The target is an epimerase from Mycobacteriales, possibly a single domain of it.

Target sequence: MLARTGVVLSPAGGMLRRMRPLFSVGLGAQLGSGRQYMSWISLEDEVRALQFAIAQPNLSGPVNLTGPAPVTNAEFTTAFGRAVNRPTPLMLPSVAVRAAFGEFADEGLLIGQRAIPSALERAGFQFHHNTIGEALGYATTRPG

Starting minibinder sequence: QKIRHILVVMFYKEQQKFVVREMLKRVPKGYTLKPITTKKGYPGFIARNKNTGEEKVIKFSDDDDDQ

A model of the two together, with the target as the first chain:
């Protein structure tokens, strides 16, 4: 099986580890226009989906391990601010994103991805975190 | 363009390594997990059913390049 994973949202690592300090002090910002889509999955659901797939012989080939509701960067930014109880008043223009993140900005942060977990849902997998708010609640309040 | 591809690949490889570590903490009952690395250096694992001996290979990505 080839697992095609979205951005894994975790309290212990991943992208949120870098972003959380800025969002926690009210410096969270939308990236560029904020219209680019983000495919995400909570770490809990990533692990649960892999455990489920191990026992599913019909889950073979490419499988999207992504939450069922991709969001825009603007929606993600607002949801993350709410999860840490801070405003997100800033928008970083694309040039500022490139200055801060270099070439990763163009390939990872500004380009977007919108993937749907069709194979998982067809096999009967049920997500614990169906919305970005649930996933960010999990990823920001989970003890280490 | 090559530099851009490398940076995105490194981000996803690091995330995939983290996911494999978390899976090793939560091995399903009746299975063993063996971590693997593909030819291109991507992480993955082999899940073996202890009762049947059947194995399932799970890879996180390569773009299915046959080059």
């Amino acid at each position: 099986m080839l697992a095609r994973t979205g951005v894994v949202l975790s309290p212990a690592g991943g992208m949120l580890r870098r972003m959380r300090p800025l969002f926690s002090v009210g410096l969270g910002a939308q990236l560029g226009s904020g219209r680019q889509y983000m495919s995400w999955i909570s770490l809990e659901d990533e692990v649960r989906a892999l455990q489920f797939a191990i026992a599913q012989p019909n889950l073979s080939g490419p499988v999207n391990l992504t939450g069922p509701a991709p969001v825009t960067n603007a929606e993600f930014t607002t949801a993350f601010g709410r999860a840490v109880n801070r405003p997100t008043p800033l928008m970083l223009p694309s040039v500022a994103v490139r200055a801060a993140f270099g070439e990763f900005a163009d390939e990872g942060l500004l380009i977007g991805q919108r993937a749907i977990p069709s194979a998982l849902e067809r096999a009967g997998f049920q997500f614990h975190h169906n919305t970005i708010g649930e996933a960010l609640g999990y990823a920001t309040t989970r003890p280490g | 363009q090559k530099i851009r591809h490398i940076l995105v690949v490194m981000f996803y490889k690091e995330q995939q390594k983290f996911v494999v570590r978390e899976m090793l903490k939560r091995v399903p009952k009746g299975y063993t997990l063996k971590p693997i690395t593909t030819k291109k250096g991507y992480p993955g694992f082999i899940a073996r059913n202890k009762n049947t001996g059947e194995e399932k290979v799970i890879k996180f990505s390569d773009d299915d390049d046959d080059q």

The structures and binding effects described here are all computed predictions, and none has been measured.

The first mutant of the binder combines Tyr12→Phe, Asp63→Val and Asp64→Tyr. Tyr12, in the binder's helix, grazes target Thr5 and Gln113, while the two aspartates, in its tail, make no lasting contact. The predicted grip on the target tightens, and all three mutations are kept. Val63 pairs its backbone with target Thr5 and nestles against Arg4, Gly6 and Ala115, and Tyr64 lies on target Gly112 and Gln113. Phe12 still makes little contact, so the gain probably comes from the tail, where less polar side chains are easier to bury than carboxylates.

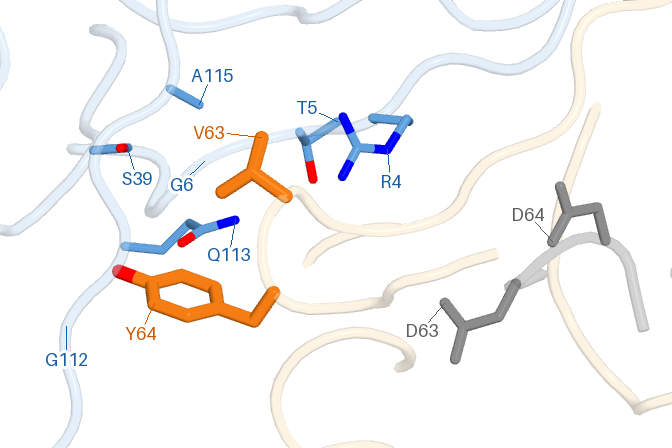
Asp63→Val and Asp64→Tyr near target Arg4, Thr5 and Gln113, with old side chains gray, new ones orange and target residues blue. Throughout, dashed lines are the polar contacts of just the one model drawn; the text goes by what most predictions agree on, which may be fewer bonds.

The next mutant carries Leu7→His, Lys59→Val and Asp62→Ser. Leu7 rests on target Phe104, Lys59 pairs its backbone with target Met1 and Ala3, and Asp62 brushes target Arg4 and Thr5. The binder is predicted to be about as able to bind as before, and the mutations are not kept. His7 adds hydrogen bonds to target Glu107, and Val59 preserves the strand pairing. The tail loses its hydrogen bonds to target Arg4, which may offset the gains.

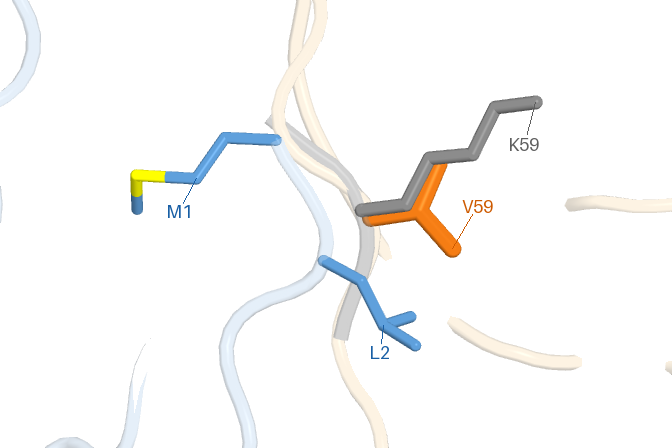
Lys59→Val beside target Met1 and Leu2.

Ala47→Arg, Ile58→Leu and Tyr64→Leu alter residues that touch target Ile54, Met1 and the Gly112–Gln113 pair, respectively. In predicted binding, this mutant falls far short of the best design so far. Arg47 hydrogen-bonds to the backbone of target Ile54, Leu58 stays on Met1, and Leu64 retains only Gln113. The binder's helix also loses contacts with target Phe104, Thr5 and Val47. A bulky arginine may disturb the fit around target Ile54, though its effect is not isolated.

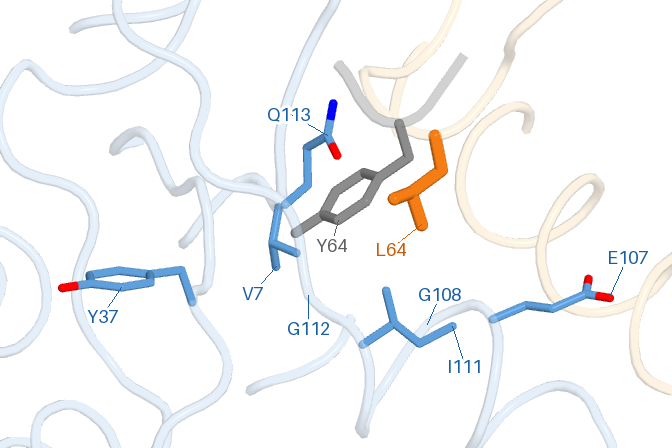
Tyr64→Leu near target Gly112 and Gln113.

Leu7→Ile and Phe45→Tyr come together with Ser61→Gly and Asp62→Ser. Leu7 touches target Phe104 and Phe45 covers target Leu50 and Ile54, while Ser61 pairs with the target's first strand and Asp62 skims it. The calculation predicts much weaker binding. Tyr45 no longer reaches target Leu50, and Gly61 keeps its backbone bonds but loses target Leu2. A hydroxyl beside a hydrophobic patch and a flexible glycine within a strand are both plausible costs.

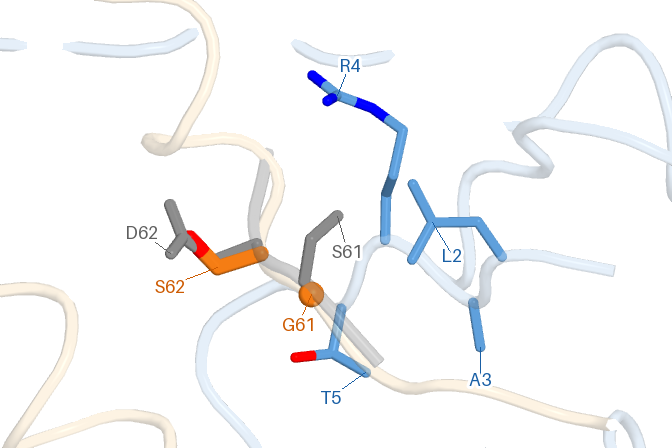
Ser61→Gly and Asp62→Ser along target Leu2 to Thr5.

Another mutant joins Phe12→Ser, Met23→His, Arg26→Tyr and Phe60→Trp. Phe12 lightly touches the target, Met23 and Phe60 both meet target Leu50, and Arg26 forms a salt bridge with target Glu44. Computed against the best design so far, the outcome is strongly negative for binding. The binder shifts, the salt bridge disappears, and Trp60 hydrogen-bonds to target Thr5 but leaves Leu50. The hydrophobic surface around that leucine may accept neither a polar histidine nor a larger ring.

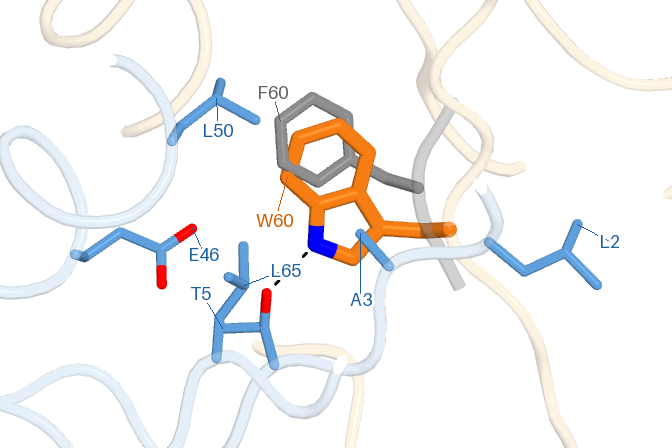
Phe60→Trp among target Ala3, Thr5 and Leu50.

Next come Phe18→Asn, Pro28→Ala, Tyr64→Arg and Gln67→Tyr. Phe18 sits on target Ser10 and Leu43, Pro28 on Gln51 and Ile54, and Tyr64 on Gly112 and Gln113, while Gln67 hardly reaches target Leu2. The modelled grip loosens sharply. No reliable placement of the binder emerges, so new contacts cannot be assigned. Removing three rings that lie against the target may simply cost too much packing.

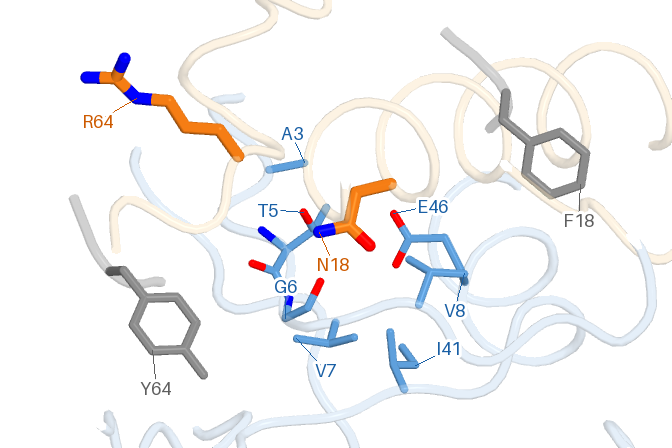
Tyr64→Arg and Phe18→Asn, overlaid on the earlier design's pose, with target Thr5 to Val8, Ile41 and Glu46.

Leu7→His and Asp62→Ser return, now with Glu22→Val and Met23→Leu. Leu7 contacts target Phe104 and Asp62 brushes Arg4 and Thr5. In the binder's helix, Glu22 lies against target Leu43, and Met23 spans Val47, Leu50 and Gln51. This mutant is expected to be better able to bind, and it becomes the best design so far, with all four mutations kept. His7 packs against target Glu103 and Phe104 and hydrogen-bonds to Glu107, while Val22 settles on target Val47 and Leu23 on Leu50. Since His7 and Ser62 gave no net gain alongside Val59, the mutations at 22 and 23 are the likelier source. They remove a charge from a hydrophobic face and cover it with branched aliphatic side chains.

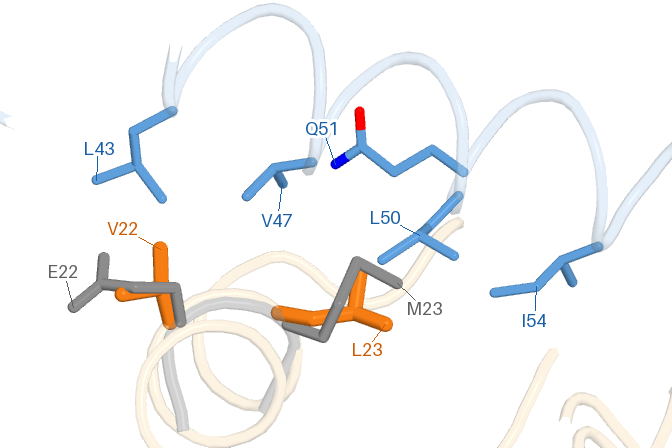
Met23→Leu and Glu22→Val facing target Leu43, Val47 and Leu50.

The following mutant carries Phe12→Asn, Lys59→Arg and Ser62→Asp. Phe12 now lies on target Gly6 and Val7, Lys59 pairs with the target's first strand, and Ser62 skims it. Predicted binding ranks far below that of the best design so far. Arg59 maintains the pairing, but the binder moves, Asn12 merely grazes target Phe104, and His7 loses its packing on target Glu103 and Phe104. A small polar side chain probably cannot replace the ring as a support for the helix.

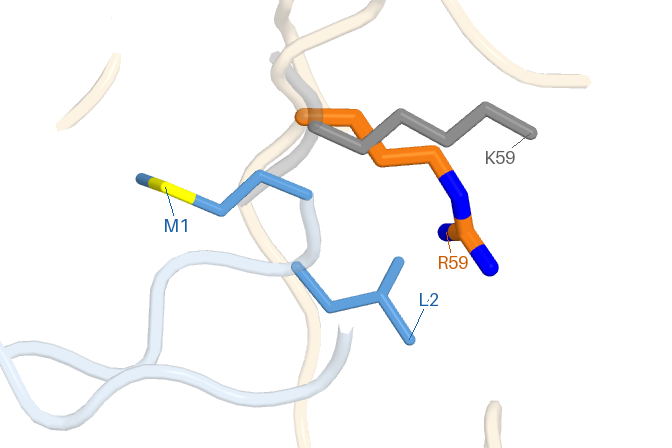
Lys59→Arg beside target Met1 and Leu2.

Phe18→Tyr, Val20→Ile and Ser61→Ala follow. Phe18 touches target Leu43, Val20 has no stable contact, and Ser61 pairs with target Ala3 and Thr5. The calculation predicts essentially unchanged binding, and the mutations are set aside. Tyr18 stays on target Leu43, Ile20 remains off the interface, and Ala61 keeps the pairing while touching target Leu2. These conservative changes seem tolerated because the ring and the backbone bonds both survive.

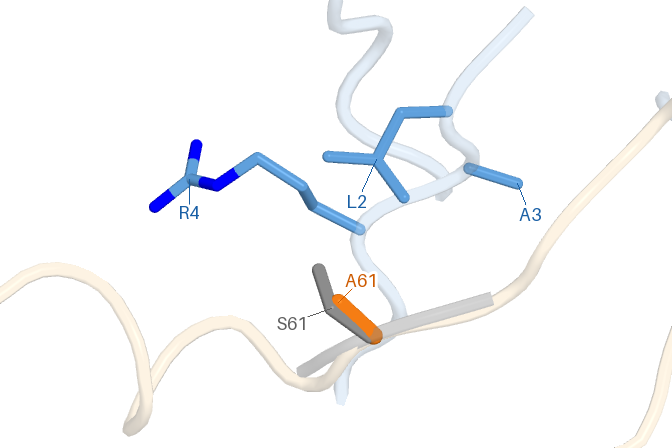
Ser61→Ala beside target Leu2, Ala3 and Arg4.

Val8→Ile, Gln16→Arg, Val57→Ile and Lys59→Asp involve both the helix and the pairing strand. Val8 meets target Phe104 and Glu107, Gln16 hydrogen-bonds to target Glu46, and Val57 and Lys59 bond to the backbone of the target's first strand. The computed outcome for binding is heavily negative. The binder takes a different position, with residues 16, 57 and 59 off the target and Ile8 on target Leu50. Aspartate is a poor strand former and may undermine the pairing, but the rearrangement obscures individual effects.

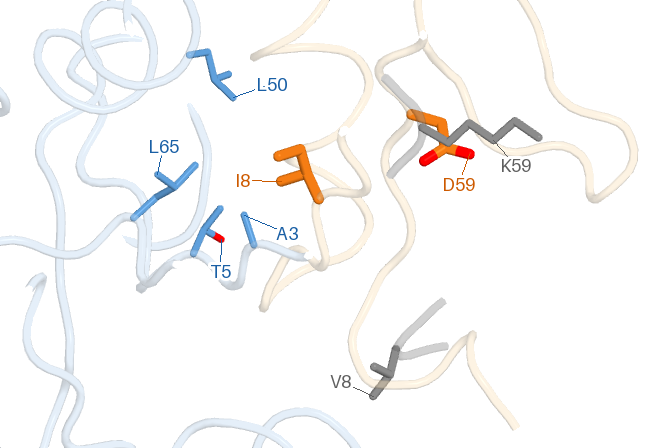
Val8→Ile and Lys59→Asp, the old binder overlaid on the mutant's pose, with target Ala3, Thr5, Leu50 and Leu65.

In the next mutant, Phe12→Val, Val22→Gly, Tyr31→Ser and Ala47→Gly each shrink a side chain. Phe12 covers target Gly6 and Val7, Val22 covers target Val47, and Tyr31 and Ala47 both touch target Ile54. The predicted grip loosens greatly. The complex cannot be modelled with confidence. Hydrophobic surface is removed at several sites at once, and the glycines may also destabilize the binder's fold.

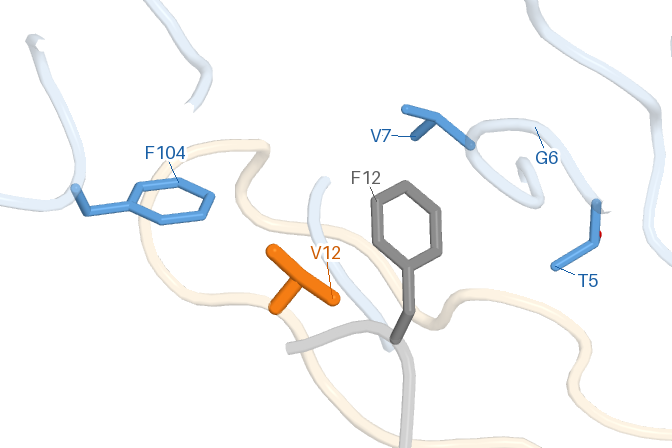
Phe12→Val, overlaid on the earlier design's pose, near target Gly6, Val7 and Phe104.

His7→Lys is combined with Ile58→Gln and Phe60→Val. His7 engages target Glu103, Phe104 and Glu107, Ile58 touches target Met1, and Phe60 lies on target Ala3 and Leu50. The mutant is predicted to be far less able to bind. In a displaced pose, Gln58 and Val60 leave the target, and the backbone of Lys7 pairs with target Met1 and Ala3 instead. The binder's strand likely needs substantial hydrophobic side chains to hold it in place.

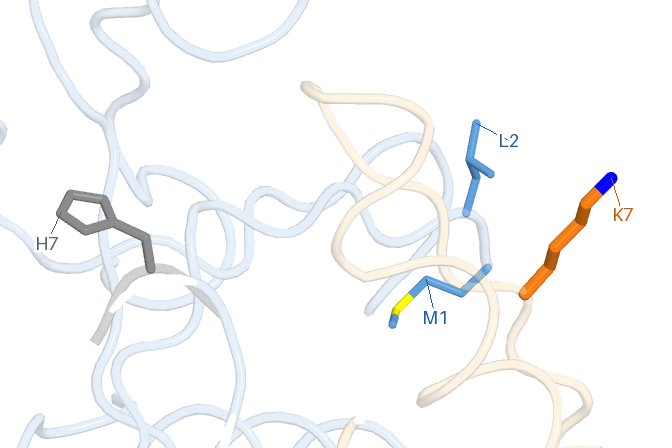
His7→Lys, the old binder overlaid on the mutant's pose, with target Met1 and Leu2.

Leu23→Val accompanies Lys56→Arg, Lys59→Glu and Ser61→Leu. Leu23 rests on target Leu50, Lys56 hydrogen-bonds to the backbone of target Ala53, Gln56 and Leu59, and Lys59 and Ser61 pair with the target's first strand. In modelled binding, this set trails the best design so far by a wide margin. The binder moves, Glu59 and Leu61 disengage, and Val23 makes only glancing contacts. Of the three backbone partners, Arg56 keeps only target Ala53, suggesting that lysine's compact ammonium group suits this cluster better.

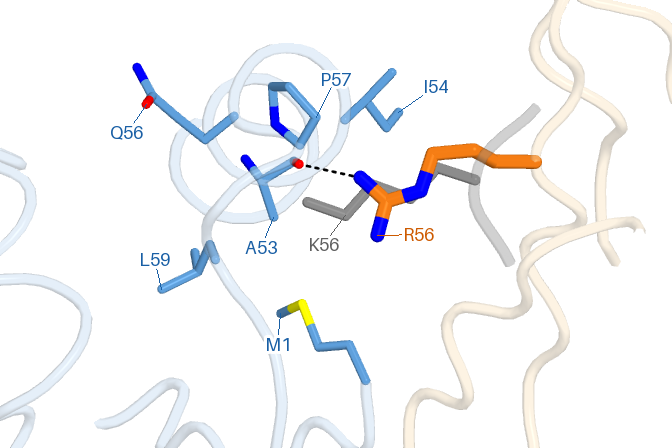
Lys56→Arg near target Ala53, Gln56 and Leu59.

Ile6→Arg, Val8→Arg, Gln15→Asp and Val19→Ile all lie in the binder's helix. Ile6 grazes target Glu107, Val8 meets Phe104 and Glu107, Gln15 hydrogen-bonds to the backbone of target Gly6 and Val8, and Val19 touches target Glu46. The calculation predicts weaker binding. Arg8 gains a salt bridge to target Glu107, but both it and His7 lose Phe104. Asp15, shorter than glutamine and lacking its amide donor, gives up the backbone bonds. The new ion pair apparently does not repay these losses.

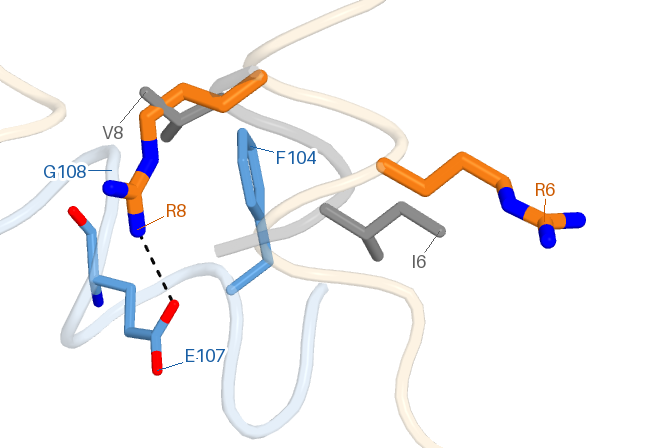
Val8→Arg and Ile6→Arg near target Phe104 and Glu107.

Val8→Tyr, Phe12→Leu and Gln16→Leu also change the helix. Val8 touches target Phe104 and Glu107, Phe12 covers target Gly6 and Val7, and Gln16 contacts target Thr5 and Glu46. Computed against the best design so far, the outcome is negative for binding. Tyr8 loses target Phe104, Leu12 only brushes Thr5, and Leu16 cannot hydrogen-bond to Glu46. Shape and polar pairing seem to matter here more than general hydrophobicity.

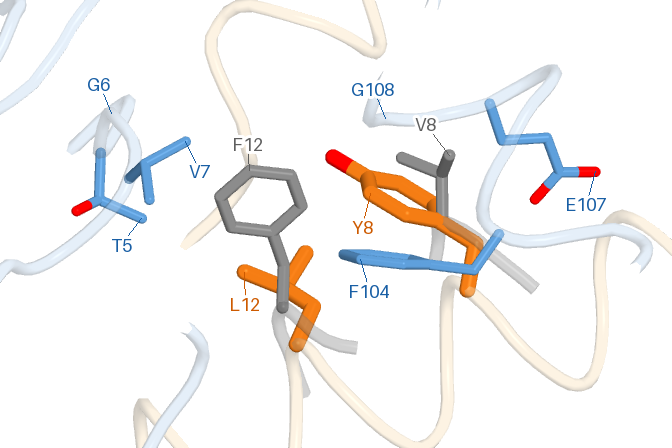
Val8→Tyr and Phe12→Leu near target Gly6, Val7, Phe104 and Glu107.

Phe12→Leu appears again with Leu23→Met, Ser62→Asp and Val63→Asp. Phe12 lies on target Gly6 and Val7, Leu23 on Leu50, and Ser62 near Arg4, while Val63 fits among target Arg4, Thr5, Gln113 and Ala115. The predicted grip loosens. Met23 regains target Val47 and Gln51, but Leu12 and Asp62 have no lasting contact, and Asp63 retains only a backbone hydrogen bond to target Arg4. Lost packing at 12 and 63 probably contributes, consistent with the first mutant.

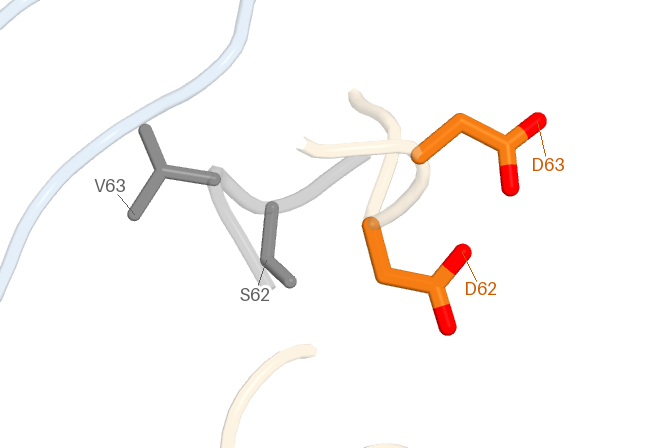
Val63→Asp and Ser62→Asp, with the old binder overlaid on the mutant's pose.

The best design overall is the seventh mutant, which is predicted to bind better than the starting design through a confidently modelled interface. It carries Leu7→His, Tyr12→Phe, Glu22→Val, Met23→Leu, Asp62→Ser, Asp63→Val and Asp64→Tyr.

Final sequence: QKIRHIHVVMFFKEQQKFVVRVLLKRVPKGYTLKPITTKKGYPGFIARNKNTGEEKVIKFSSVYDDQ

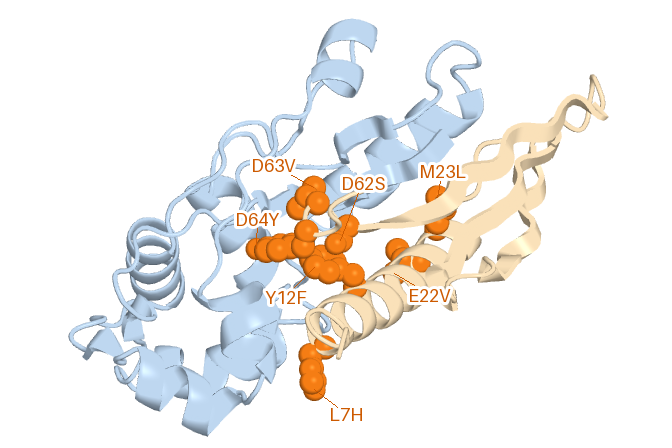
The final complex, with the target pale blue, the binder pale orange and side chains that differ from the start as orange spheres.

Because mutations came in groups, preferences at single positions remain inferences. The predictions favor a binder that pairs residues 57 to 63 with the target's first strand, using hydrophobic Ile58, Phe60 and Val63, a serine or alanine at 61, and Tyr64 beyond them. They favor nonpolar cover for target Leu43, Val47, Leu50 and Ile54, supplied by a ring at 18, aliphatic Val22 and Leu23, and Pro28, Tyr31, Phe45 and a small Ala47. Near the start of the helix, His7 and a compact Val8 suit target Phe104 and Glu107, and Phe12 suits target Gly6 and Val7.

The favored polar groups have specific partners: Gln15 and Lys56 reach the target's backbone, Gln16 meets target Glu46, and Arg26 meets target Glu44. The predictions argue against acidic residues at 59 or in the tail at 63, against glycine in the strands, against shrinking the rings that touch the target, and against trading close packing for an extra salt bridge.